The binder covered a largely β-sheet surface of holo-[acyl-carrier-protein] synthase, where hydrophobic and aromatic side chains lay among serines and acidic residues. It was a 78-residue minibinder that rested its first two helices on this face.

Target sequence: MNEELLRSMELPSAIRNFAVGNDLVSVSAFKETFNELFEQKVYTVNEIAYCKLFADPLLRYAATWAAKEAVYKALKQVDHTLLSFKKIEIIRNKIGGTPIVKVHHQPKKPVQISLSISHDGDYAWAIAIVELL

Starting binder: QDSSETKYLMRYALKQIIIDLISAAKANGRSNPEDVLKFVAKESKKFIKKVKKPPSFKEIMKLLKEFQQELLKEVLKV

Predicted complex (target, then binder):
């Protein structure tokens, strides 16, 4: 079995030129893990301010968590640096628009990160694509 | 790590759908990551809306098979 086949078997989530990560969170289950300590450890001040703009902040916290997880999973396929989730900042505007990802750590390779965040019913989920530049 | 069967089942289903949708998007000539992401997000939301609450393993596997069959028809169209 050659090296290329072994490599593809170990990291099968990438489709030529970019890495993909995803996560799905049950908002009701997330409520059981969410508390002030989790909030302070995981979220930036800006993210907390964003989530609290909404009538249902818990949904926005869960969606932000799913986004951080999706980005982390995609990013670790091309950059093995260990990151805390707070360093993966999700930037959004209440008016709308595409979410922007800011990584508060200089990756060893330049990347572009694209992110989609969705929710429906009890679920929030995110899909991230990391492209090496 | 959450060991809930429901949590893992939904994550598994979403992962399978995303893999299939990305492959289909590339087969249909979509190479721009943002275009691929928009397509995948739209179709994954359609799938999630079909899932009865609470989900069962049998229902999820049936929906996945139906999804994959429909996606194959779309990819094989000329």
């Amino acid at each position: 079995m050659n090296e290329e086949l072994l490599r593809s078997m170990e990291l099968p989530s990438a489709i030529r030129n970019f890495a993909v990560g995803n996560d799905l969170v049950s908002v009701s289950a997330f409520k059981e893990t969410f508390n002030e300590l989790f909030e302070q450890k995981v979220y930036t001040v800006n993210e907390i301010a964003y989530c609290k703009l909404f009538a249902d902040p818990l949904l926005r916290y869960a969606a932000t968590w799913a986004a951080k997880e999706a980005v982390y999973k995609a990013l670790k396929q091309v950059d093995h640096t260990l990151l805390s989730f707070k360093k993966i900042e999700i930037i959004r505007n209440k008016i709308g628009g595409t979410p922007i990802v800011k990584v508060h750590h200089q990756p060893k390779k330049p990347v572009q990160i694209s992110l989609s965040i969705s929710h429906d019913g009890d679920y929030a989920w995110a899909i991230a694509i990391v492209e090496l530049l | 790590q959450d060991s809930s069967e429901t949590k893992y089942l939904m994550r598994y289903a979403l992962k399978q759908i995303i893999i299939d949708l990305i492959s289909a998007a590339k087969a249909n000539g979509r190479s721009n990551p943002e275009d691929v992401l928009k397509f995948v997000a739209k179709e994954s939301k359609k799938f999630i809306k079909k899932v009865k609450k609470p989900p069962s393993f049998k229902e999820i596997m049936k929906l996945l098979k139906e999804f994959q069959q429909e996606l194959l028809k779309e990819v094989l169209k000329v």

No binder here was made or tested; both the structures and the binding effects were predicted. Every mutation was in the binder, and each trial was built on and compared with the running best.

## Trial 1: Pro33→Gly/Glu34→Asp

In helix 2, Pro33 lay against the target's Phe18, and Glu34 grazed its Ser114. With both mutations, predicted binding went down sharply. No reliable pose emerged. Flexible glycine may have unsettled the helix, though aspartate is also a poorer helix former than glutamate.

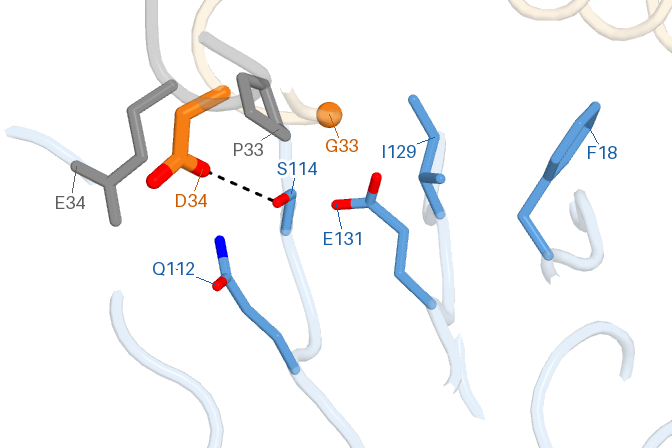
Pro33→Gly/Glu34→Asp near target Phe18 and Ser114, with old side chains gray, new ones orange and target residues blue. Only one of the repeated predictions is pictured each time, with dashes for its possible hydrogen bonds; some don't hold up in repeat predictions, and the text doesn't count them.

## Trial 2: Leu37→Trp/Lys49→Gly

Also in helix 2, Leu37 nestled among target Ser114, Leu115, Ser116, Ile127 and Ile129, while Lys49 formed a salt bridge with target Asp120. This variant was one to drop, predicted to bind far worse. It could not be placed with confidence, perhaps because tryptophan crowded the sheet or glycine removed the charge pair.

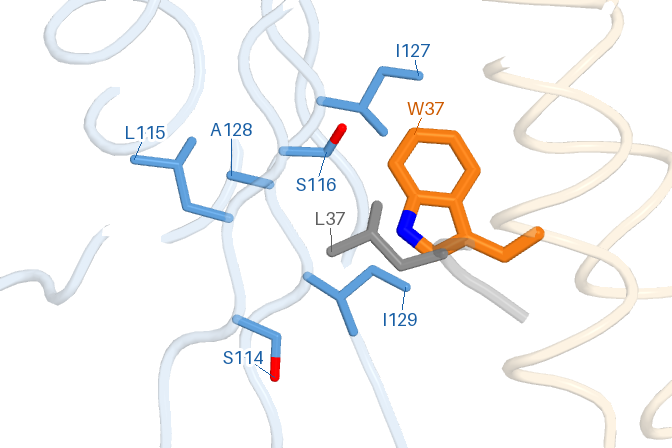
Leu37→Trp laid onto the earlier pose, beside target Ser114, Ser116, Ile127 and Ile129.

## Trial 3: Arg11→Lys

Arg11, in helix 1, hydrogen-bonded to the backbone of target Leu24. With lysine there, the direction of predicted binding was upward, and this became the running best. Lys11 leaned on Leu24 and formed a salt bridge with target Asp23. That pairing probably outweighed a hydrogen bond lost between binder Ser44 and target Trp125.

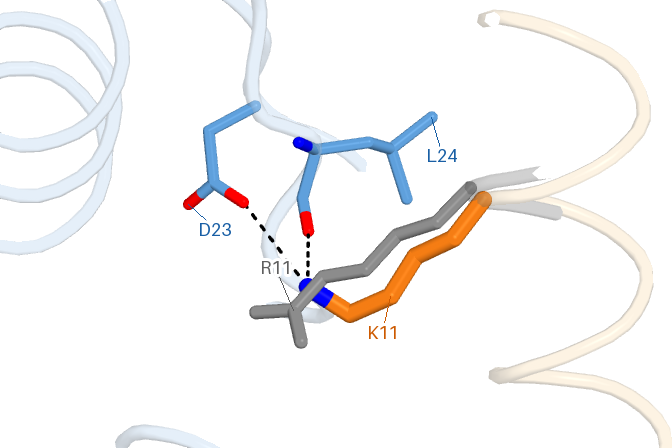
Arg11→Lys beside target Asp23 and Leu24.

## Trial 4: Lys11→Arg/Ile48→Thr

Lys11 held target Asp23 and Leu24, and Ile48 in helix 2 rested on target Trp125. After these mutations, computed affinity was far lower, with no dependable pose. The variant differed from the starting binder only by Thr48, suggesting that a smaller, more polar neighbor for Trp125 added to the cost of losing lysine.

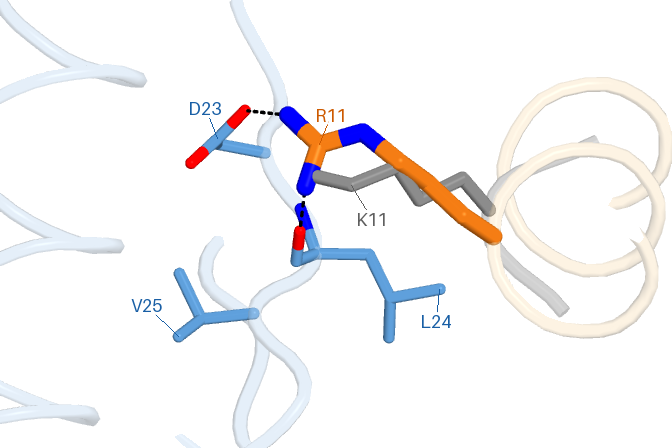
Lys11→Arg beside target Asp23, Leu24 and Val25.

## Trial 5: Ile19→Gln

Ile19, in helix 1, made no lasting contact with the target. Glutamine there greatly loosened the modelled grip and left the pose uncertain. No lost contact explained this, but isoleucine may have supported the binder's own fold.

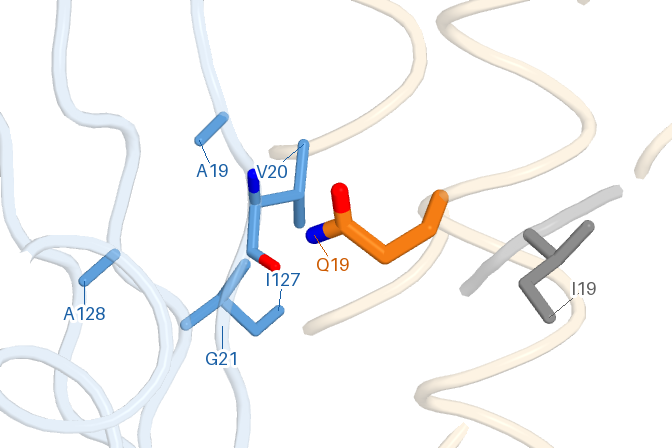
Ile19→Gln laid onto the earlier pose, near target Val20 and Ile127.

## Trial 6: Phe57→Ala

Phe57 sat in helix 3, away from the target. With alanine in its place, predicted binding went down steeply, and no convincing pose remained. Removing the large ring may have hollowed out the core that braced the binding helices.

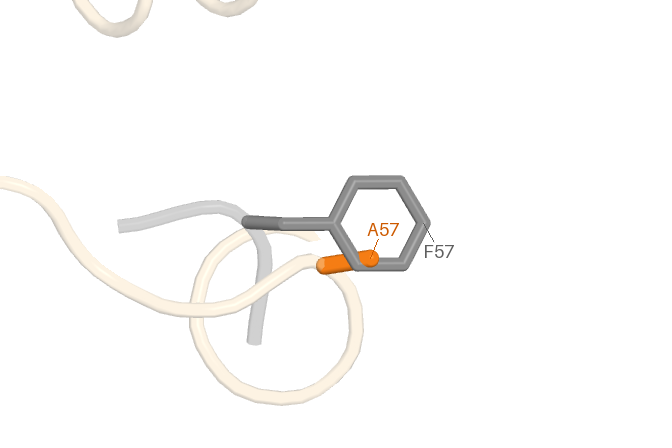
Phe57→Ala laid onto the earlier pose, with no target residue close enough to draw.

## Trial 7: Pro33→Thr

In the running best, Pro33 touched target Glu131. The threonine variant was a discard, expected to bind far worse. Its placement was unresolved, as with glycine earlier, so proline's rigid ring may have helped shape this end of helix 2.

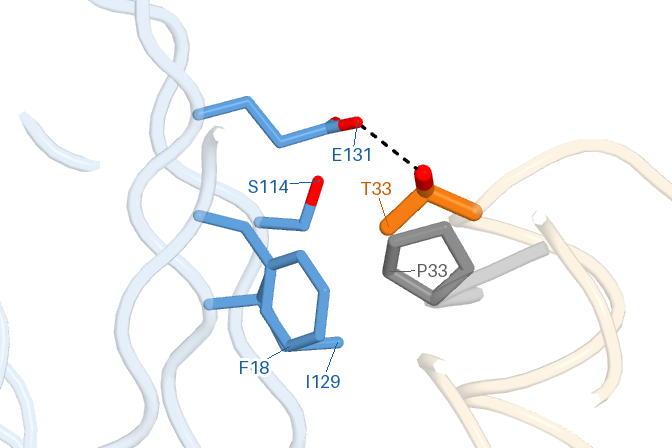
Pro33→Thr near target Phe18, Ile129 and Glu131.

## Trial 8: Ile22→Leu/Leu37→Met

Ile22 in helix 1 met target Val20, and Leu37 occupied its patch around target Ile127 and Ile129. For this pair, predicted binding pointed strongly downward. The pose shifted and neither new residue kept steady contact. Binder Met10, Leu14 and Val36 also lost target Tyr123, Leu24 and Ile129, respectively. Both mutations were hydrophobic swaps, so shape was the likely problem.

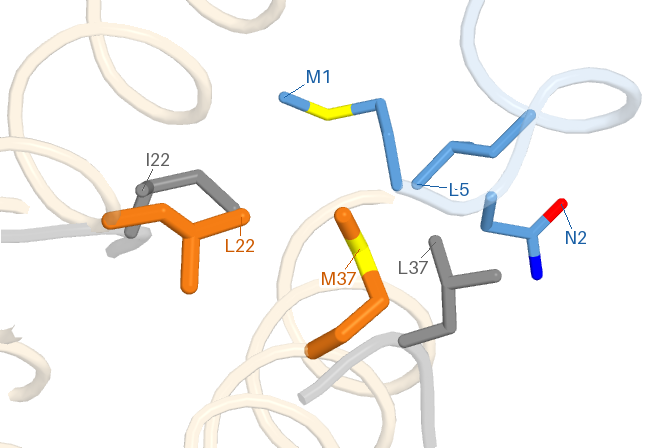
Ile22→Leu/Leu37→Met near target Met1, Asn2 and Leu5, with the old binder laid onto the new pose.

## Trial 9: Val40→Leu/Ile48→Met

Along helix 2, Val40 brushed target Ile127 and Ile48 pressed on target Trp125. After both mutations, predicted affinity was much lower. No trustworthy pose was found; either longer side chain might have kept the helix from seating closely.

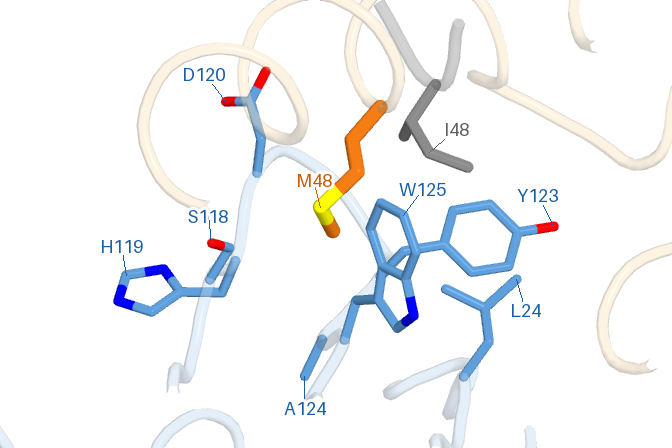
Ile48→Met near target Tyr123 and Trp125.

## Trial 10: Met10→Trp/Ile18→Leu

In helix 1, Met10 contacted target Leu24 and Tyr123, while Ile18 contacted target Asn22 and Ile127. Altering both left the computed grip far looser, without a clear pose. Tryptophan's bulk, leucine's different branching or both could have spoiled the fit.

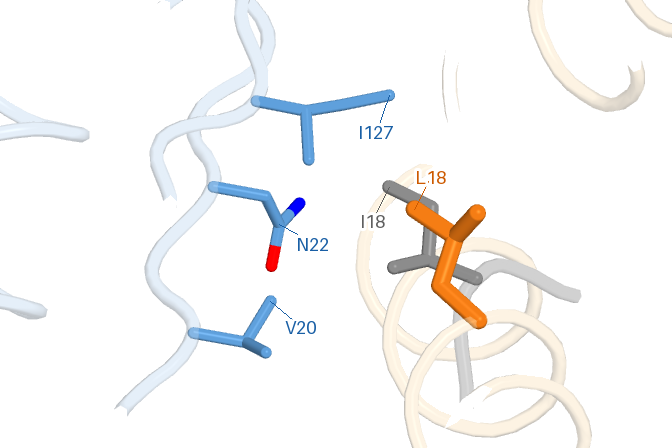
Ile18→Leu laid onto the earlier pose, beside target Val20, Asn22 and Ile127.

## Trial 11: Glu34→Asp/Val40→Leu

Glu34 skimmed target Gln112 and Ser114, and Val40 just reached target Ile127. With these mutations, predicted binding fell a long way. The binder took a different pose, with Asp34 grazing target Met1 and Leu40 lacking a steady partner. Both mutations had appeared in earlier losing pairs, but never alone, so the cause stayed open.

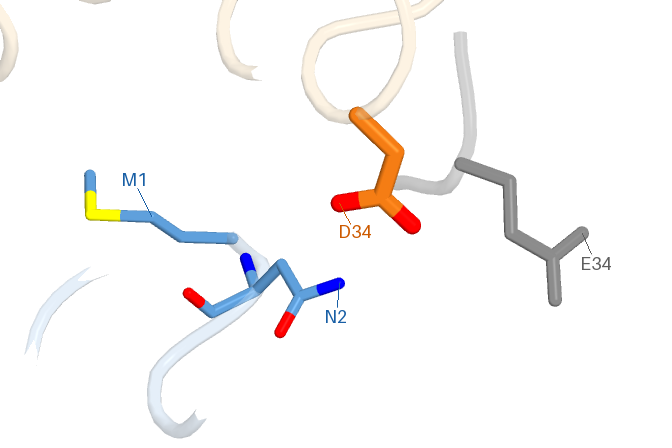
Glu34→Asp near target Met1 and Asn2, with the old binder laid onto the new pose.

## Trial 12: Lys7→Ile/Ala41→Met

Lys7 in helix 1 lay on target Ser26, while Ala41 in helix 2 scarcely reached target Ser116 and Ile127. This variant was a keeper, predicted to bind better, and became the running best.

Ile7 kept the Ser26 contact, and Met41 spread across target Ser116, Ile117, Ser118, Trp125 and Ile127. Binder Pro33 regained target Phe18, and binder Ser44 recovered its hydrogen bond to Trp125. Methionine plausibly filled space that alanine had left empty, though Ile7 may also have contributed.

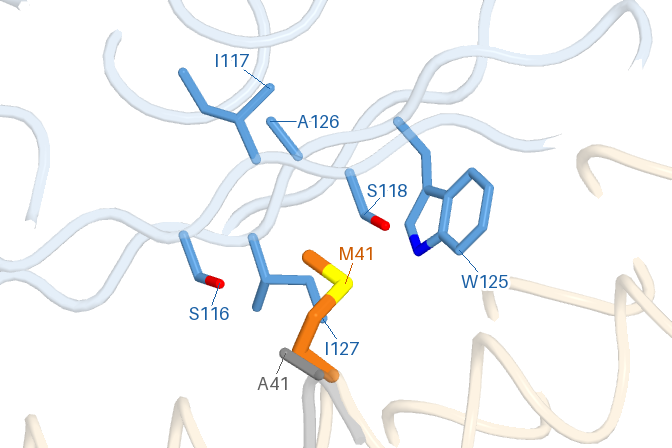
Ala41→Met against target Ser116, Ile117, Ser118, Trp125 and Ile127.

## Trial 13: Ser3→Glu

Ser3, in the opening loop, had no regular partner on the target. With glutamate, predicted binding showed no clear direction, and the running best stood. Glu3 found no partner either, which probably explained the indifference.

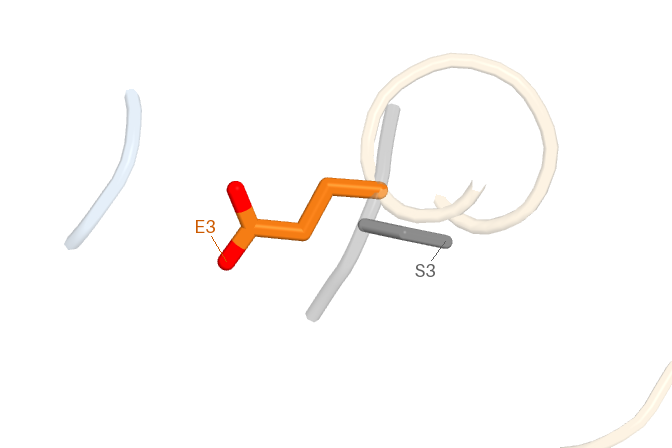
Ser3→Glu, with no target residue close enough to draw.

## Trial 14: Ile22→Leu

Ile22 still rested on target Val20. After this mutation, expected affinity was about the same, so isoleucine stayed. Leu22 preserved the contact. That cast suspicion on Leu37→Met in trial 8, although the running best had changed since then.

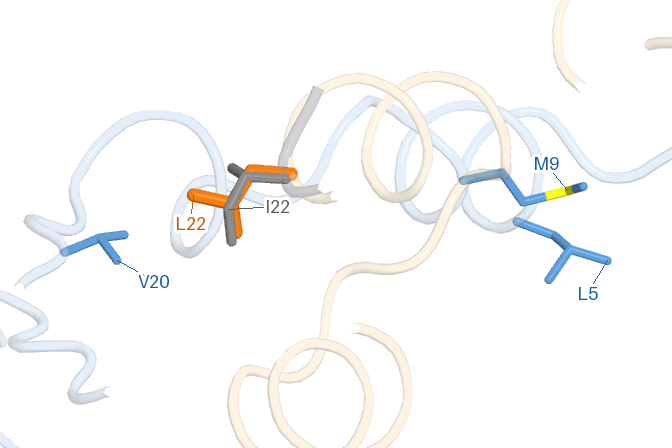
Ile22→Leu near target Leu5, Met9 and Val20.

## Trial 15: Asp20→Glu/Ser23→Gln

Neither of these helix 1 residues steadily touched the target. Changing both kept the modelled grip roughly as it was, and the pair was not carried forward. Binder Lys49 gained packing against target Asp120, but the new side chains stayed unengaged, presumably well suited to the surrounding water.

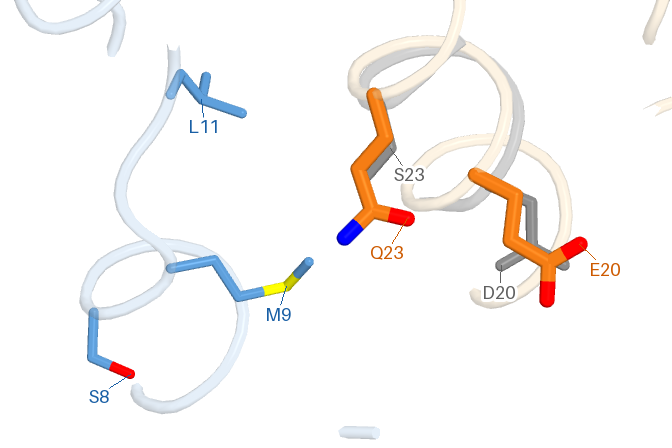
Asp20→Glu/Ser23→Gln near target Ser8, Met9 and Leu11.

## Trial 16: Ile19→Gln

Ile19 still lacked a steady target contact, now in a binder carrying Ile7 and Met41. With glutamine, predicted binding went down sharply. The pose shifted: Gln19 met target Val20, and binder Asp20, Ile48 and Leu64 picked up target Leu11, Tyr123 and Met9. Meanwhile, binder Lys11 lost its hydrogen bond to target Leu24, and binder Pro33 left target Phe18. The polar side chain may have disturbed the binder's packing in a way the new contacts could not repay.

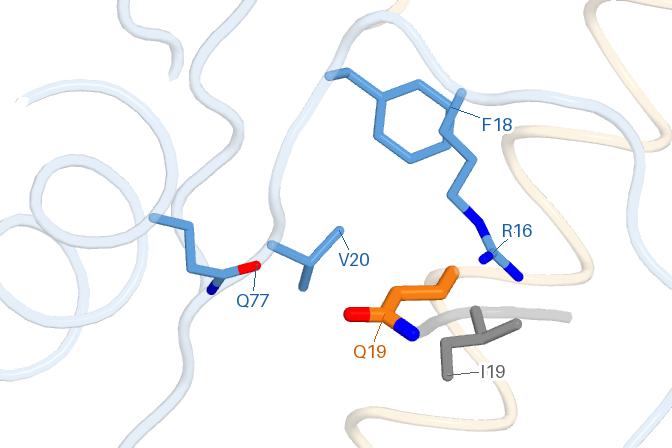
Ile19→Gln near target Phe18 and Val20, with the old binder laid onto the new pose.

## The overall best

The best design came from trial 12 and carried Lys7→Ile/Arg11→Lys/Ala41→Met. It was predicted to bind far better than the starting binder, in a confidently modelled pose.

Final binder: QDSSETIYLMKYALKQIIIDLISAAKANGRSNPEDVLKFVMKESKKFIKKVKKPPSFKEIMKLLKEFQQELLKEVLKV

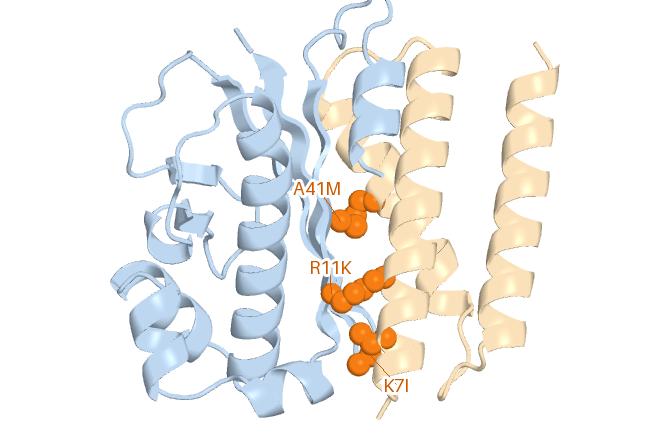
The final complex, with the target pale blue, the binder pale orange, and binder Ile7, Lys11 and Met41 as orange spheres.

## What this target wanted

The predictions favored closely fitted hydrophobic side chains across the sheet. On helix 1, Met10, Leu14, Ile18 and isoleucine or leucine at 22 covered target Tyr123, Leu24, Trp125, Ile127 and Val20. On helix 2, Pro33, Val36, Leu37, Val40 and Ile48 covered target Phe18, Ile129, Ile127 and Trp125. A long, flexible Met41 was favored in combination with Ile7.

Among polar contacts, lysine was preferred to arginine at binder position 11, opposite target Asp23. The best design also paired binder Lys49 with target Asp120 and binder Ser44 with target Trp125.

The polar swaps tried at binder positions 3, 20 and 23 made little difference. The predictions argued against replacing Pro33, making Ile19 polar or shrinking Phe57, even though the latter two had no steady target contact. Bulkier or reshaped side chains at binder positions 10, 18, 37, 40 and 48 also looked best avoided, though that evidence came only from paired mutations.